A phenylalanine juts from a helix of the Dexdertvirus tail assembly chaperone, flanked in sequence by a tryptophan and a tyrosine. That ring is the landmark of the site our nanobody is modelled against.

Target: MTVPYLPTTPLPELLTLVDQNTAAHVAWFYRPSLGYRPGSFIEKLIGAIANADLTNRAKLSLAFPEYVAAVTAAADYNGGLEELALIARGERR

Starting nanobody: QLQLVESGGGLVQAGGSMRLSCAASRNIATKEVGWHRQAPGKQRELVAKIVGVFTKYADSVKGRFTISRDNTKNTVYLQMNSLKVEDTAVYYCAAKDIYSNEEYWGQGTQVTVSS

Predicted starting complex, target first:
């Protein structure tokens, strides 16, 4: 088992896990103009990840690695939210 | 290091309003930020917190207090309306860093509600 979302993971590597819908949902959570609202379950999941400690994020990443990667990128990386917005629009650089 | 500075406290009459500000030394737009308070002889309690679009409030302040943030100013606010004498406390801004497991706290701002 790996802890895939350590602070040393390069942002581009982390973002390889994040598809367009995941990026849009997590971008919306932090700044609604950057994405679109998910359904209720996913909205609550994003909130749970955002409030989780490292141990609980590791547990959640086993089932929802794309959402944990996206929240980690937004919350813990400089420029991460902006990169999610690009992915959400199909403009990954 | 992340530094938080609260401002906006003071003396207010019951029924009045006050807005507290928490200015951060670094970008906190995607961080969990909370307001806590501690009255004399009581334990510190969570008043409100914000992360992304989620907000949470203590039952004793629901409907009267609103937490918000202005990402262009790197600042989180607590708007306090319909203040009561029991809201008298020192109010602290706090943020969490998940990787260091550290909580960062401001020095606090006194709010005194007189009847």
């Amino acid at each position: 088992m790996t802890v895939p979302y350590l602070p040393t993971t390069p942002l581009p590597e982390l973002l390889t896990l994040v598809d367009q819908n995941t990026a849009a949902h997590v971008a919306w959570f932090y700044r609604p103009s950057l994405g679109y609202r998910p359904g209720s379950f996913i909205e609550k999941l994003i909130g749970a990840i955002a409030n989780a400690d490292l141990t609980n994020r590791a547990k959640l990443s086993l089932a929802f690695p794309e959402y944990v990667a996206a929240v980690t990128a937004a919350a813990d990386y400089n420029g991460g939210l902006e990169e999610l917005a690009l992915i959400a629009r199909g403009e990954r650089r | 290091q992340l530094q938080l500075v609260e401002s906006g406290g003071g003396l207010v009459q019951a029924g009045g309003s006050m807005r507290l500000s928490c200015a951060a030394s670094r970008n906190i737009a995607t961080k969990e930020v909370g307001w806590h308070r501690q009255a004399p002889g009581k334990q510190r309690e969570l008043v409100a917190k914000i992360v992304g679009v989620f907000t949470k409030y203590a039952d004793s302040v629901k409907g009267r207090f609103t937490i918000s943030r202005d990402n262009t100013k790197n600042t989180v606010y607590l708007q306090m309306n319909s203040l009561k004498v029991e809201d008298t406390a020192v109010y602290y801004c706090a943020a969490k860093d998940i990787y260091s497991n550290e909580e960062y706290w401001g020095q606090g701002t006194q709010v005194t509600v007189s009847s």

Every verdict on binding here, like every structure, is computed rather than measured. Residues are numbered sequentially along each chain, without an antibody scheme. Mutations are always in the nanobody, and each candidate is compared with the parent sequence, the best design so far.

## Aspartate at 98

Problem: I98, in CDR3, only grazes target A52, L54 and R57. What is the verdict on I98->D: tighter, looser or the same?

Solution: Looser, by prediction, with no reliable pose. Pairing with target R57 might seem attractive, but there are no trustworthy contacts to explain the result.

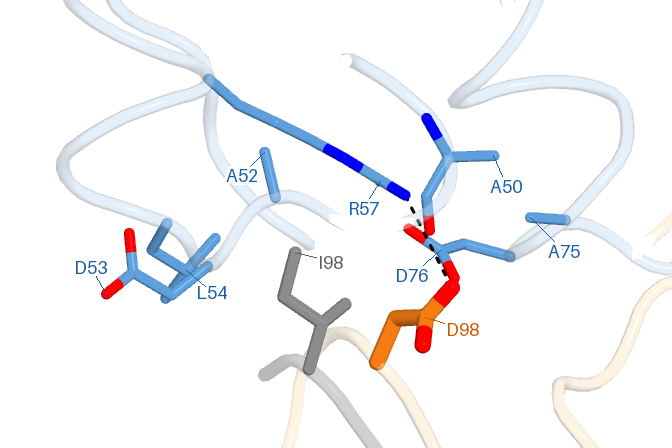
I98->D near target A52, L54 and R57, with the old side chain gray, the new one orange and target residues blue. In every panel, a dashed line is a polar contact in that particular model; the text goes by what most predictions agree on, which may be fewer bonds.

## Positions 30 and 98

Problem: T30, in CDR1, rests against target Y30 and A74 and hydrogen-bonds to the A74 backbone, while I98 makes only glancing contact. Does T30->F + I98->L bind more tightly or more loosely?

Solution: Far more loosely, the prediction says, and no pose is dependable. A ring at 30 cannot make threonine's hydrogen bond and may be too bulky, though neither mutation is isolated.

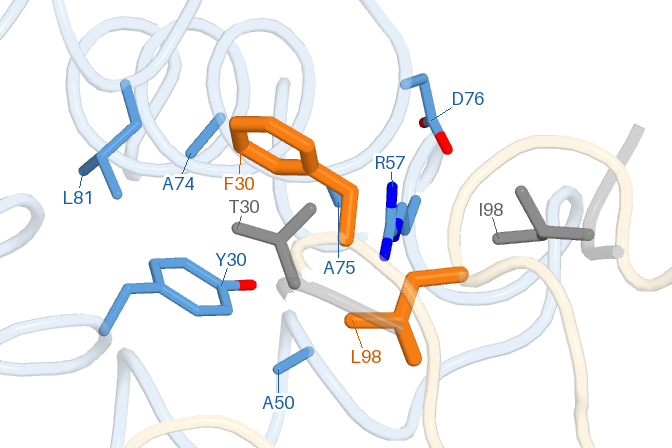
T30->F + I98->L laid onto the parent's pose, near target Y30, R57 and A74.

## Neighbours in CDR3

Problem: Beside the lightly engaged I98, Y99 lies against target L6, P7, L54 and D76, hydrogen-bonding to D76. How would you characterise I98->L + Y99->H?

Solution: Neutral: predicted binding is about the same, so the parent sequence stays. L98 meets target A50, while H99 keeps only target P7 and D76. Both positions seem to have some latitude.

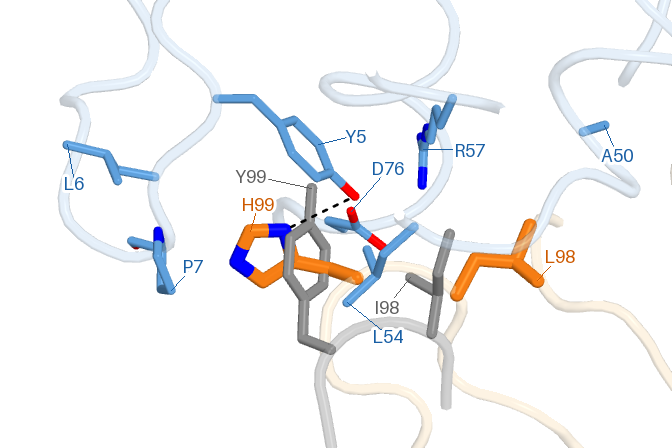
I98->L + Y99->H with target P7, A50 and D76.

## Serine at 53

Problem: V53, in CDR2, nestles against target W28, F29 and P32 and shares a backbone hydrogen bond with F29. Does V53->S favour or disfavour binding?

Solution: It strongly disfavours predicted binding, leaving no credible pose. Small, polar serine probably cannot cover those three rings as valine does.

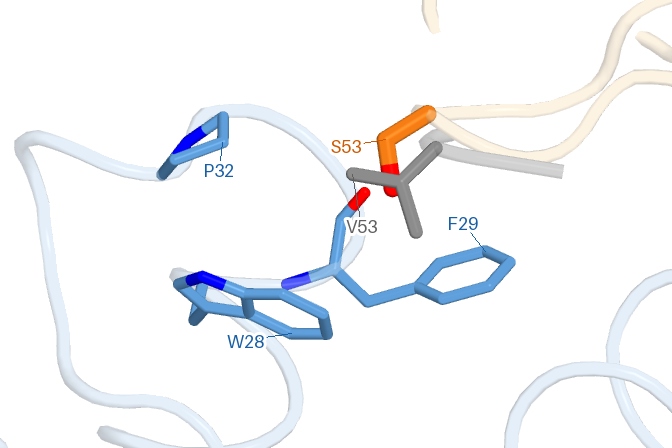
V53->S laid onto the parent's pose, with target W28, F29 and P32.

## Positions 49 and 54

Problem: In CDR2, K49 hydrogen-bonds to target N51, and F54 leans on target F29, E43 and G47. Is binding better or worse after K49->N + F54->I?

Solution: Far worse, as modelled, with the pose uncertain. Asparagine may fall short of target N51 and branched isoleucine may fit poorly, but the effects cannot be separated.

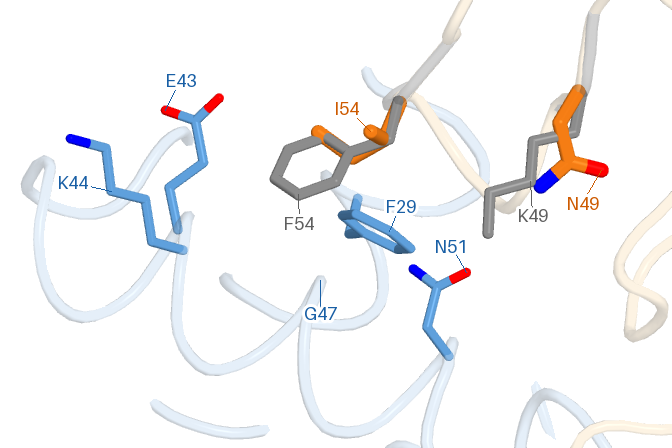
K49->N + F54->I laid onto the parent's pose, near target F29, E43 and N51.

## Positions 49 and 99

Problem: K49 bonds to target N51, and Y99 to target D76. Should we worry about K49->V + Y99->D?

Solution: Yes, binding is predicted to worsen sharply, and no convincing pose emerges. Aspartate may repel target D76, though the valine could contribute too.

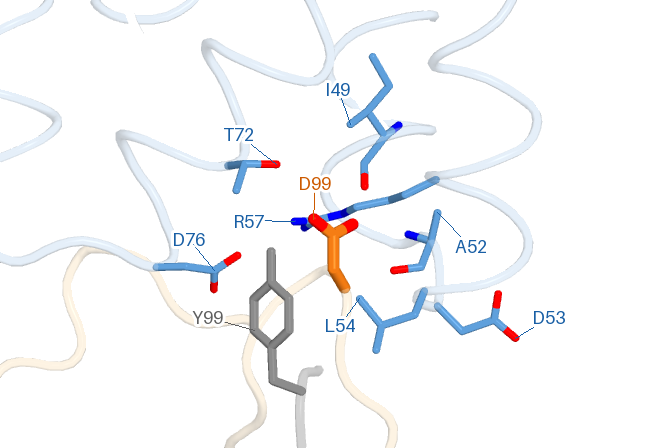
Y99->D laid onto the parent's pose, near target L54, R57 and D76.

## Neighbours in CDR2

Problem: V53 and F54 both press on target F29. What is your verdict on V53->N + F54->I?

Solution: Much looser, in the prediction, with no reliable placement. This echoes the cost of a polar side chain at 53, although isoleucine may share the blame.

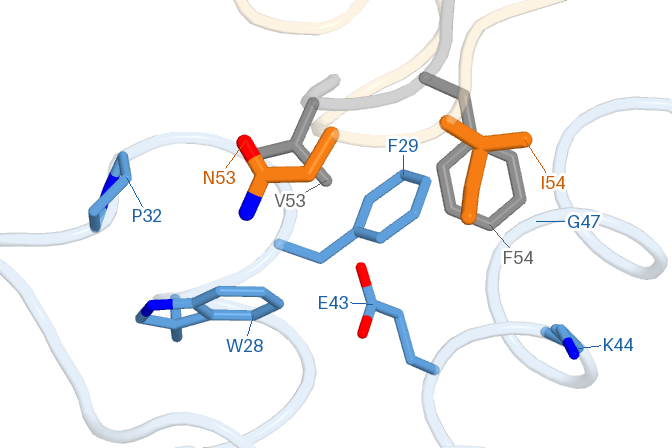
V53->N + F54->I with target W28, F29, P32 and E43.

## Positions 54 and 98

Problem: F54 covers target F29, E43 and G47, while I98 skims target A52, L54 and R57. Does F54->M + I98->Y bind more tightly or more loosely?

Solution: More tightly, by prediction, and this becomes the parent sequence. M54 retains target F29 and G47, Y98 settles against target N51 and A52, and Y99 picks up target Y5. Fuller CDR3 packing may be the reason, but neither mutation earns sole credit.

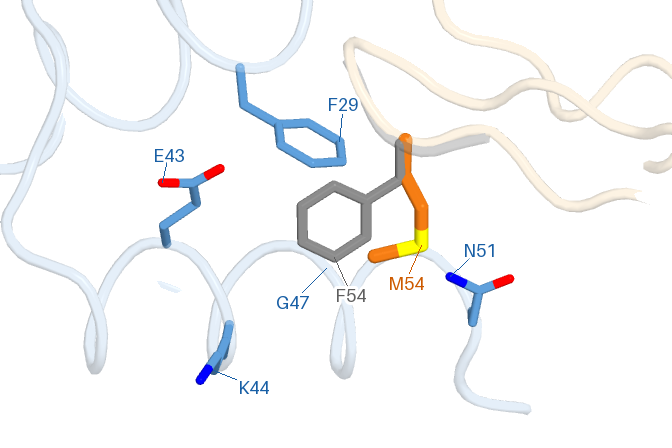
F54->M with target F29, E43 and G47.

## Positions 29 and 54

Problem: A29, in CDR1, scarcely reaches target Y30, and M54 sits on target F29 and G47. What is the effect of A29->E + M54->H?

Solution: Very favourable: predicted binding improves greatly, and both mutations carry forward. E29 forms a salt bridge with target R31, while H54 contacts target F29 and hydrogen-bonds to target E43. Together they plausibly give two charged target residues suitable partners.

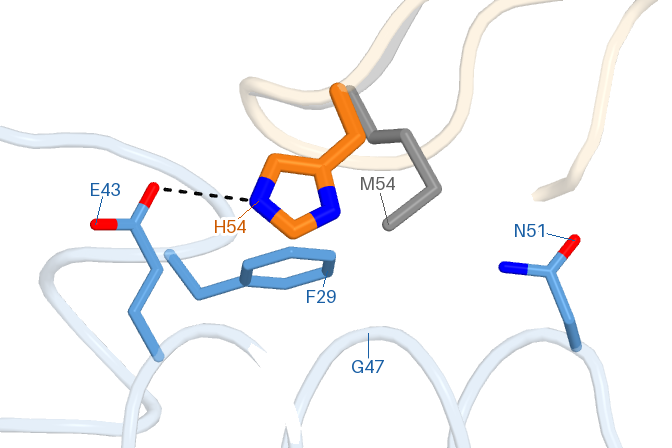
M54->H with target F29, E43 and G47.

## Tyrosine at 30, asparagine at 98

Problem: T30 contacts target Y30, A74 and L81, and Y98 now only brushes target A50, N51, A52 and R57. Does T30->Y + Y98->N favour or disfavour binding?

Solution: It heavily disfavours modelled binding. The new tyrosine meets target A75 and L81 without the bond to A74, and nanobody K31 loses its bond to target A75. N98 touches target N51 and bonds to the target's A50 backbone. Bulk at 30 is again a suspect.

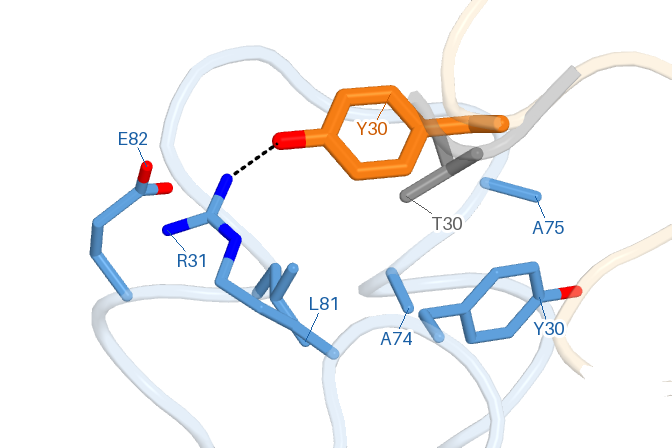
T30->Y with target Y30, A74, A75 and L81.

## Glutamate at 49

Problem: K49 donates a hydrogen bond to target N51. Would binding be better or worse after K49->E?

Solution: Neither; it is predicted to be similar, and lysine stays. E49 hardly reaches target N51, but nanobody E32 and Y98 gain bonds to that residue, and Y98 meets target D53. These contacts may compensate.

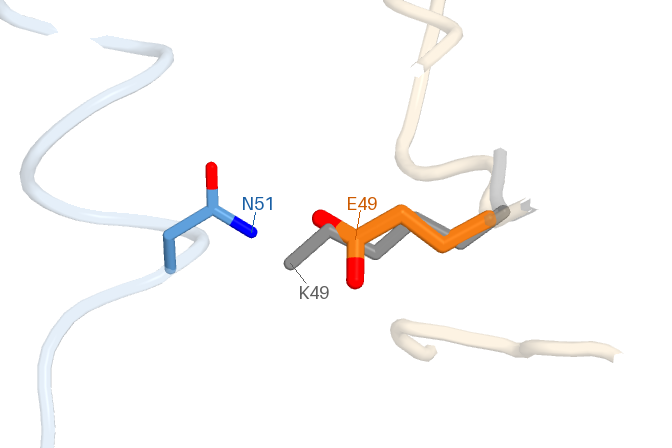
K49->E beside target N51.

## Leucine at 49, tryptophan at 54

Problem: K49 bonds to target N51, while H54 touches target F29 and bonds to E43. Is K49->L + H54->W cause for concern?

Solution: Yes, binding is predicted to worsen. L49 has no lasting contact, though W54 keeps histidine's partners and adds target K44 and G47, and Y98 gains target V71, A75 and D76. With so much added packing, the contacts do not readily explain the decline.

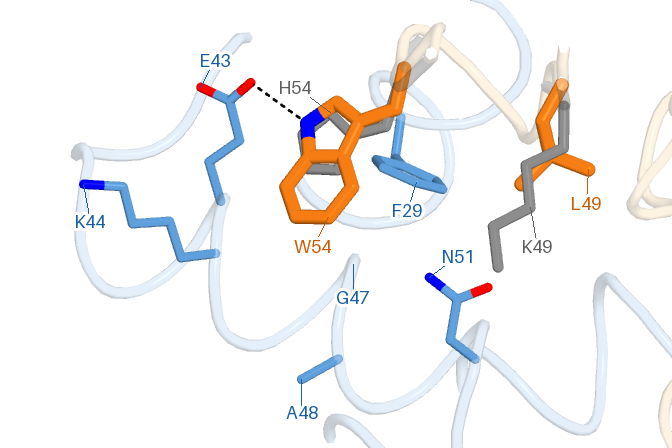
K49->L + H54->W with target F29, E43, K44 and N51.

## Asparagine at 30

Problem: T30 fits among target Y30, A74 and L81, bonding to the A74 backbone. Your verdict on T30->N: tighter, looser or the same?

Solution: Looser, as computed. N30 bonds to the backbones of target A74 and A75 but no longer packs against A74 or L81. Threonine's compact, methyl-bearing shape seems worth more than an extra hydrogen bond.

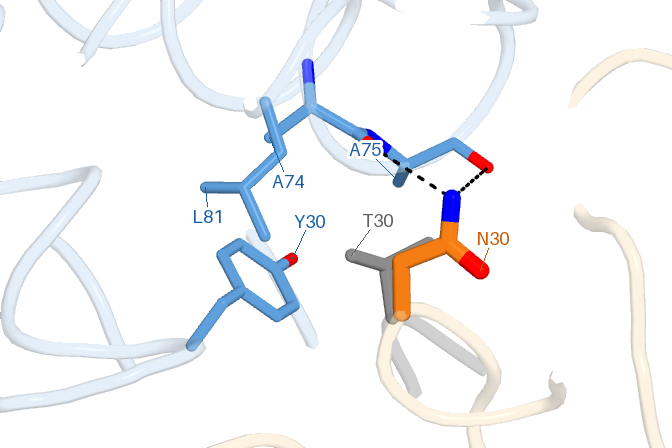
T30->N with target Y30, A74, A75 and L81.

## Lysine at 32

Problem: E32, in CDR1, just grazes target N51. Does E32->K bind more tightly or more loosely?

Solution: More tightly, the prediction says, making it the parent sequence. K32 still only grazes target N51. Elsewhere, Y98 gains hydrogen bonds to target I49 and R57, and nanobody D97 no longer sits near the like-charged target D76, although K31 loses its bond to target A75. The benefit looks indirect, perhaps through a shift in CDR3.

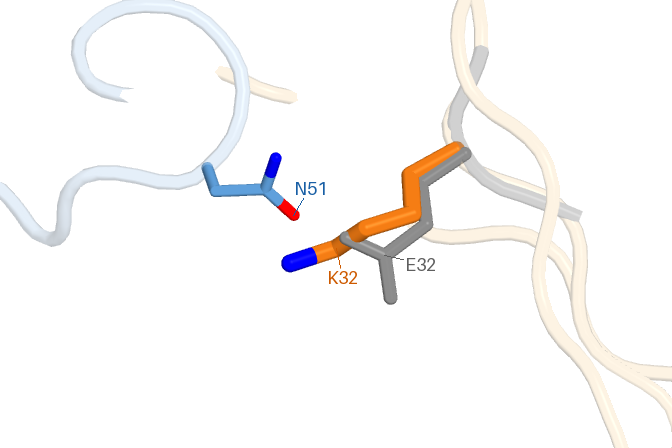
E32->K beside target N51.

## Positions 49 and 52

Problem: K49 bonds to target N51, and G52, in CDR2, lightly touches target F29 and Y30. Does K49->Q + G52->Y favour or disfavour binding?

Solution: It greatly disfavours predicted binding, and the pose is unresolved. Since 49 tolerates glutamate, the likelier cause is a large ring crowding glycine's space.

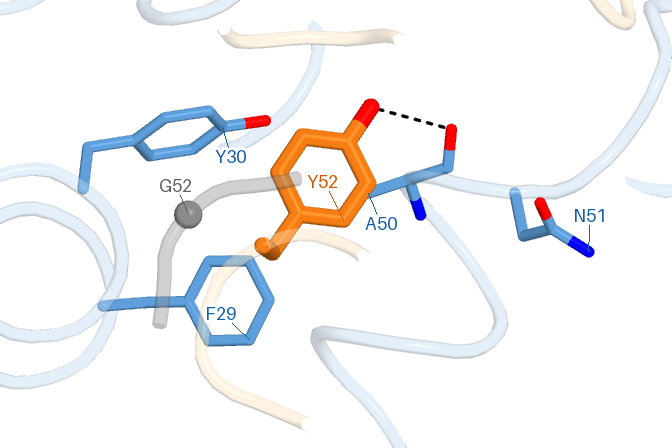
G52->Y laid onto the parent's pose, near target F29 and Y30.

## Positions 29 and 32

Problem: E29 pairs with target R31, and K32 skims target N51. Is binding better or worse after E29->I + K32->R?

Solution: Worse, as modelled. I29 loses the salt bridge and merely brushes target Y30, while R32 brings positive charge near target R57. Either could account for the drop.

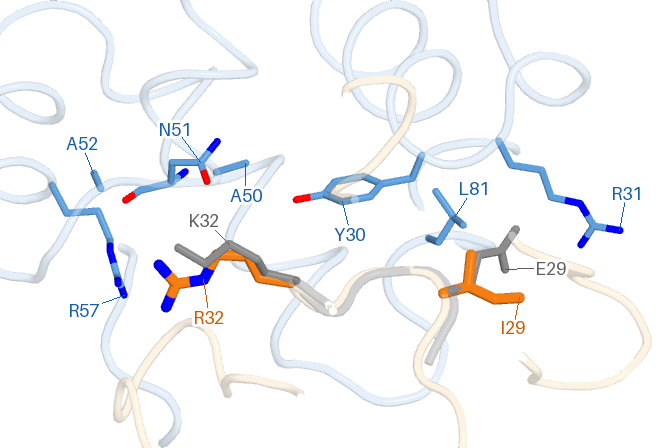
E29->I + K32->R with target Y30, R31, N51 and R57.

## Histidine at 99

Problem: Y99 lies on target L6, P7, L54 and D76, its backbone bonding to D76. How would you characterise Y99->H?

Solution: Neutral: predicted binding is essentially unaltered, and tyrosine stays. H99 keeps target L6, P7 and D76, suggesting that the other contacts are dispensable.

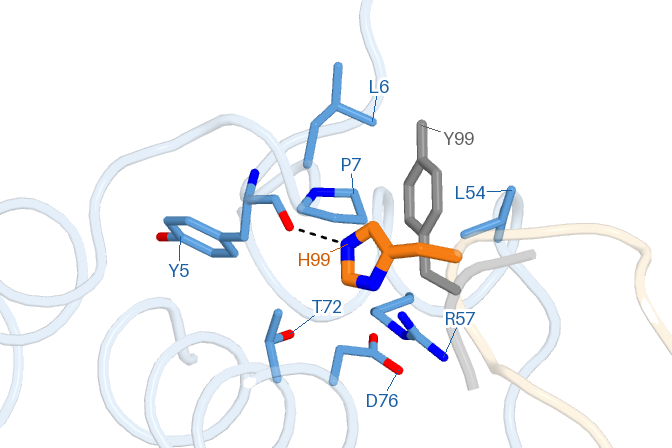
Y99->H with target L6, P7, L54 and D76.

## Glutamate at 98, leucine at 99

Problem: Y98 now contacts target I49, A50, R57, V71, T72, A75 and D76, while Y99 reaches target L6, P7, L54 and D76. Should we worry about Y98->E + Y99->L?

Solution: No, predicted binding is about the same, and the parent sequence stays. E98 makes only glancing contacts, and L99 keeps just target D76. K31 regains its bond to target A75, and D97 again approaches target D76. The contacts do not explain why losing so much packing costs so little.

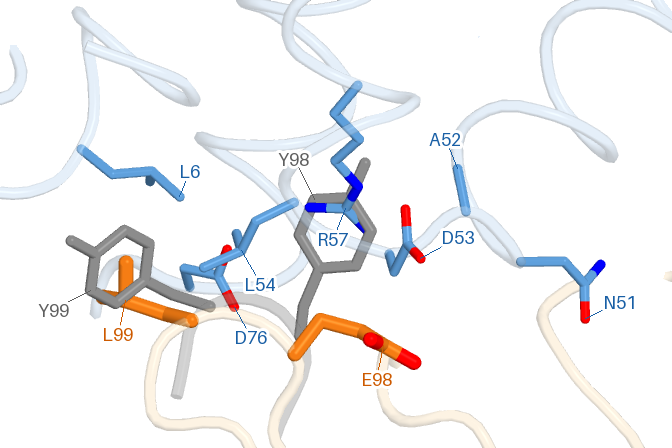
Y98->E + Y99->L with target L54, R57 and D76.

## What this target wants

The best design is the E32->K candidate. It differs from the start by A29->E + E32->K + F54->H + I98->Y and is predicted to bind far better, with a confidently modelled interface.

Its sequence: QLQLVESGGGLVQAGGSMRLSCAASRNIETKKVGWHRQAPGKQRELVAKIVGVHTKYADSVKGRFTISRDNTKNTVYLQMNSLKVEDTAVYYCAAKDYYSNEEYWGQGTQVTVSS

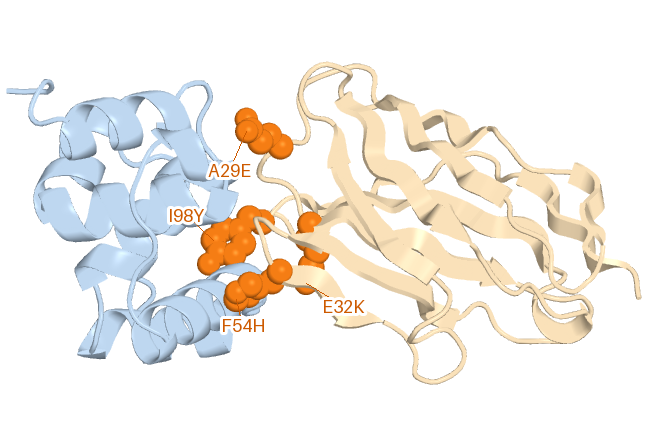
The final complex, with the target pale blue, the nanobody pale orange and side chains that differ from the start as orange spheres.

The predictions favour two compact nanobody anchors: hydrophobic V53 against target W28, F29 and P32, and T30, which combines close packing with a bond to the target's A74 backbone. Around them, they favour an acid at 29 for target R31 together with histidine at 54 for target F29 and E43, and lysine over glutamate at 32.

Tyrosines at 98 and 99 supply broad contact in the model, yet both positions accept some substitutes, as does K49.

The predictions argue against serine at 53, asparagine at 30 and aspartate at 98. Less certainly, because the evidence comes from paired mutations, they also discourage aromatic bulk at 30 or 52, arginine at 32, asparagine at 53, isoleucine at 54 and an acid at 99 beside target D76.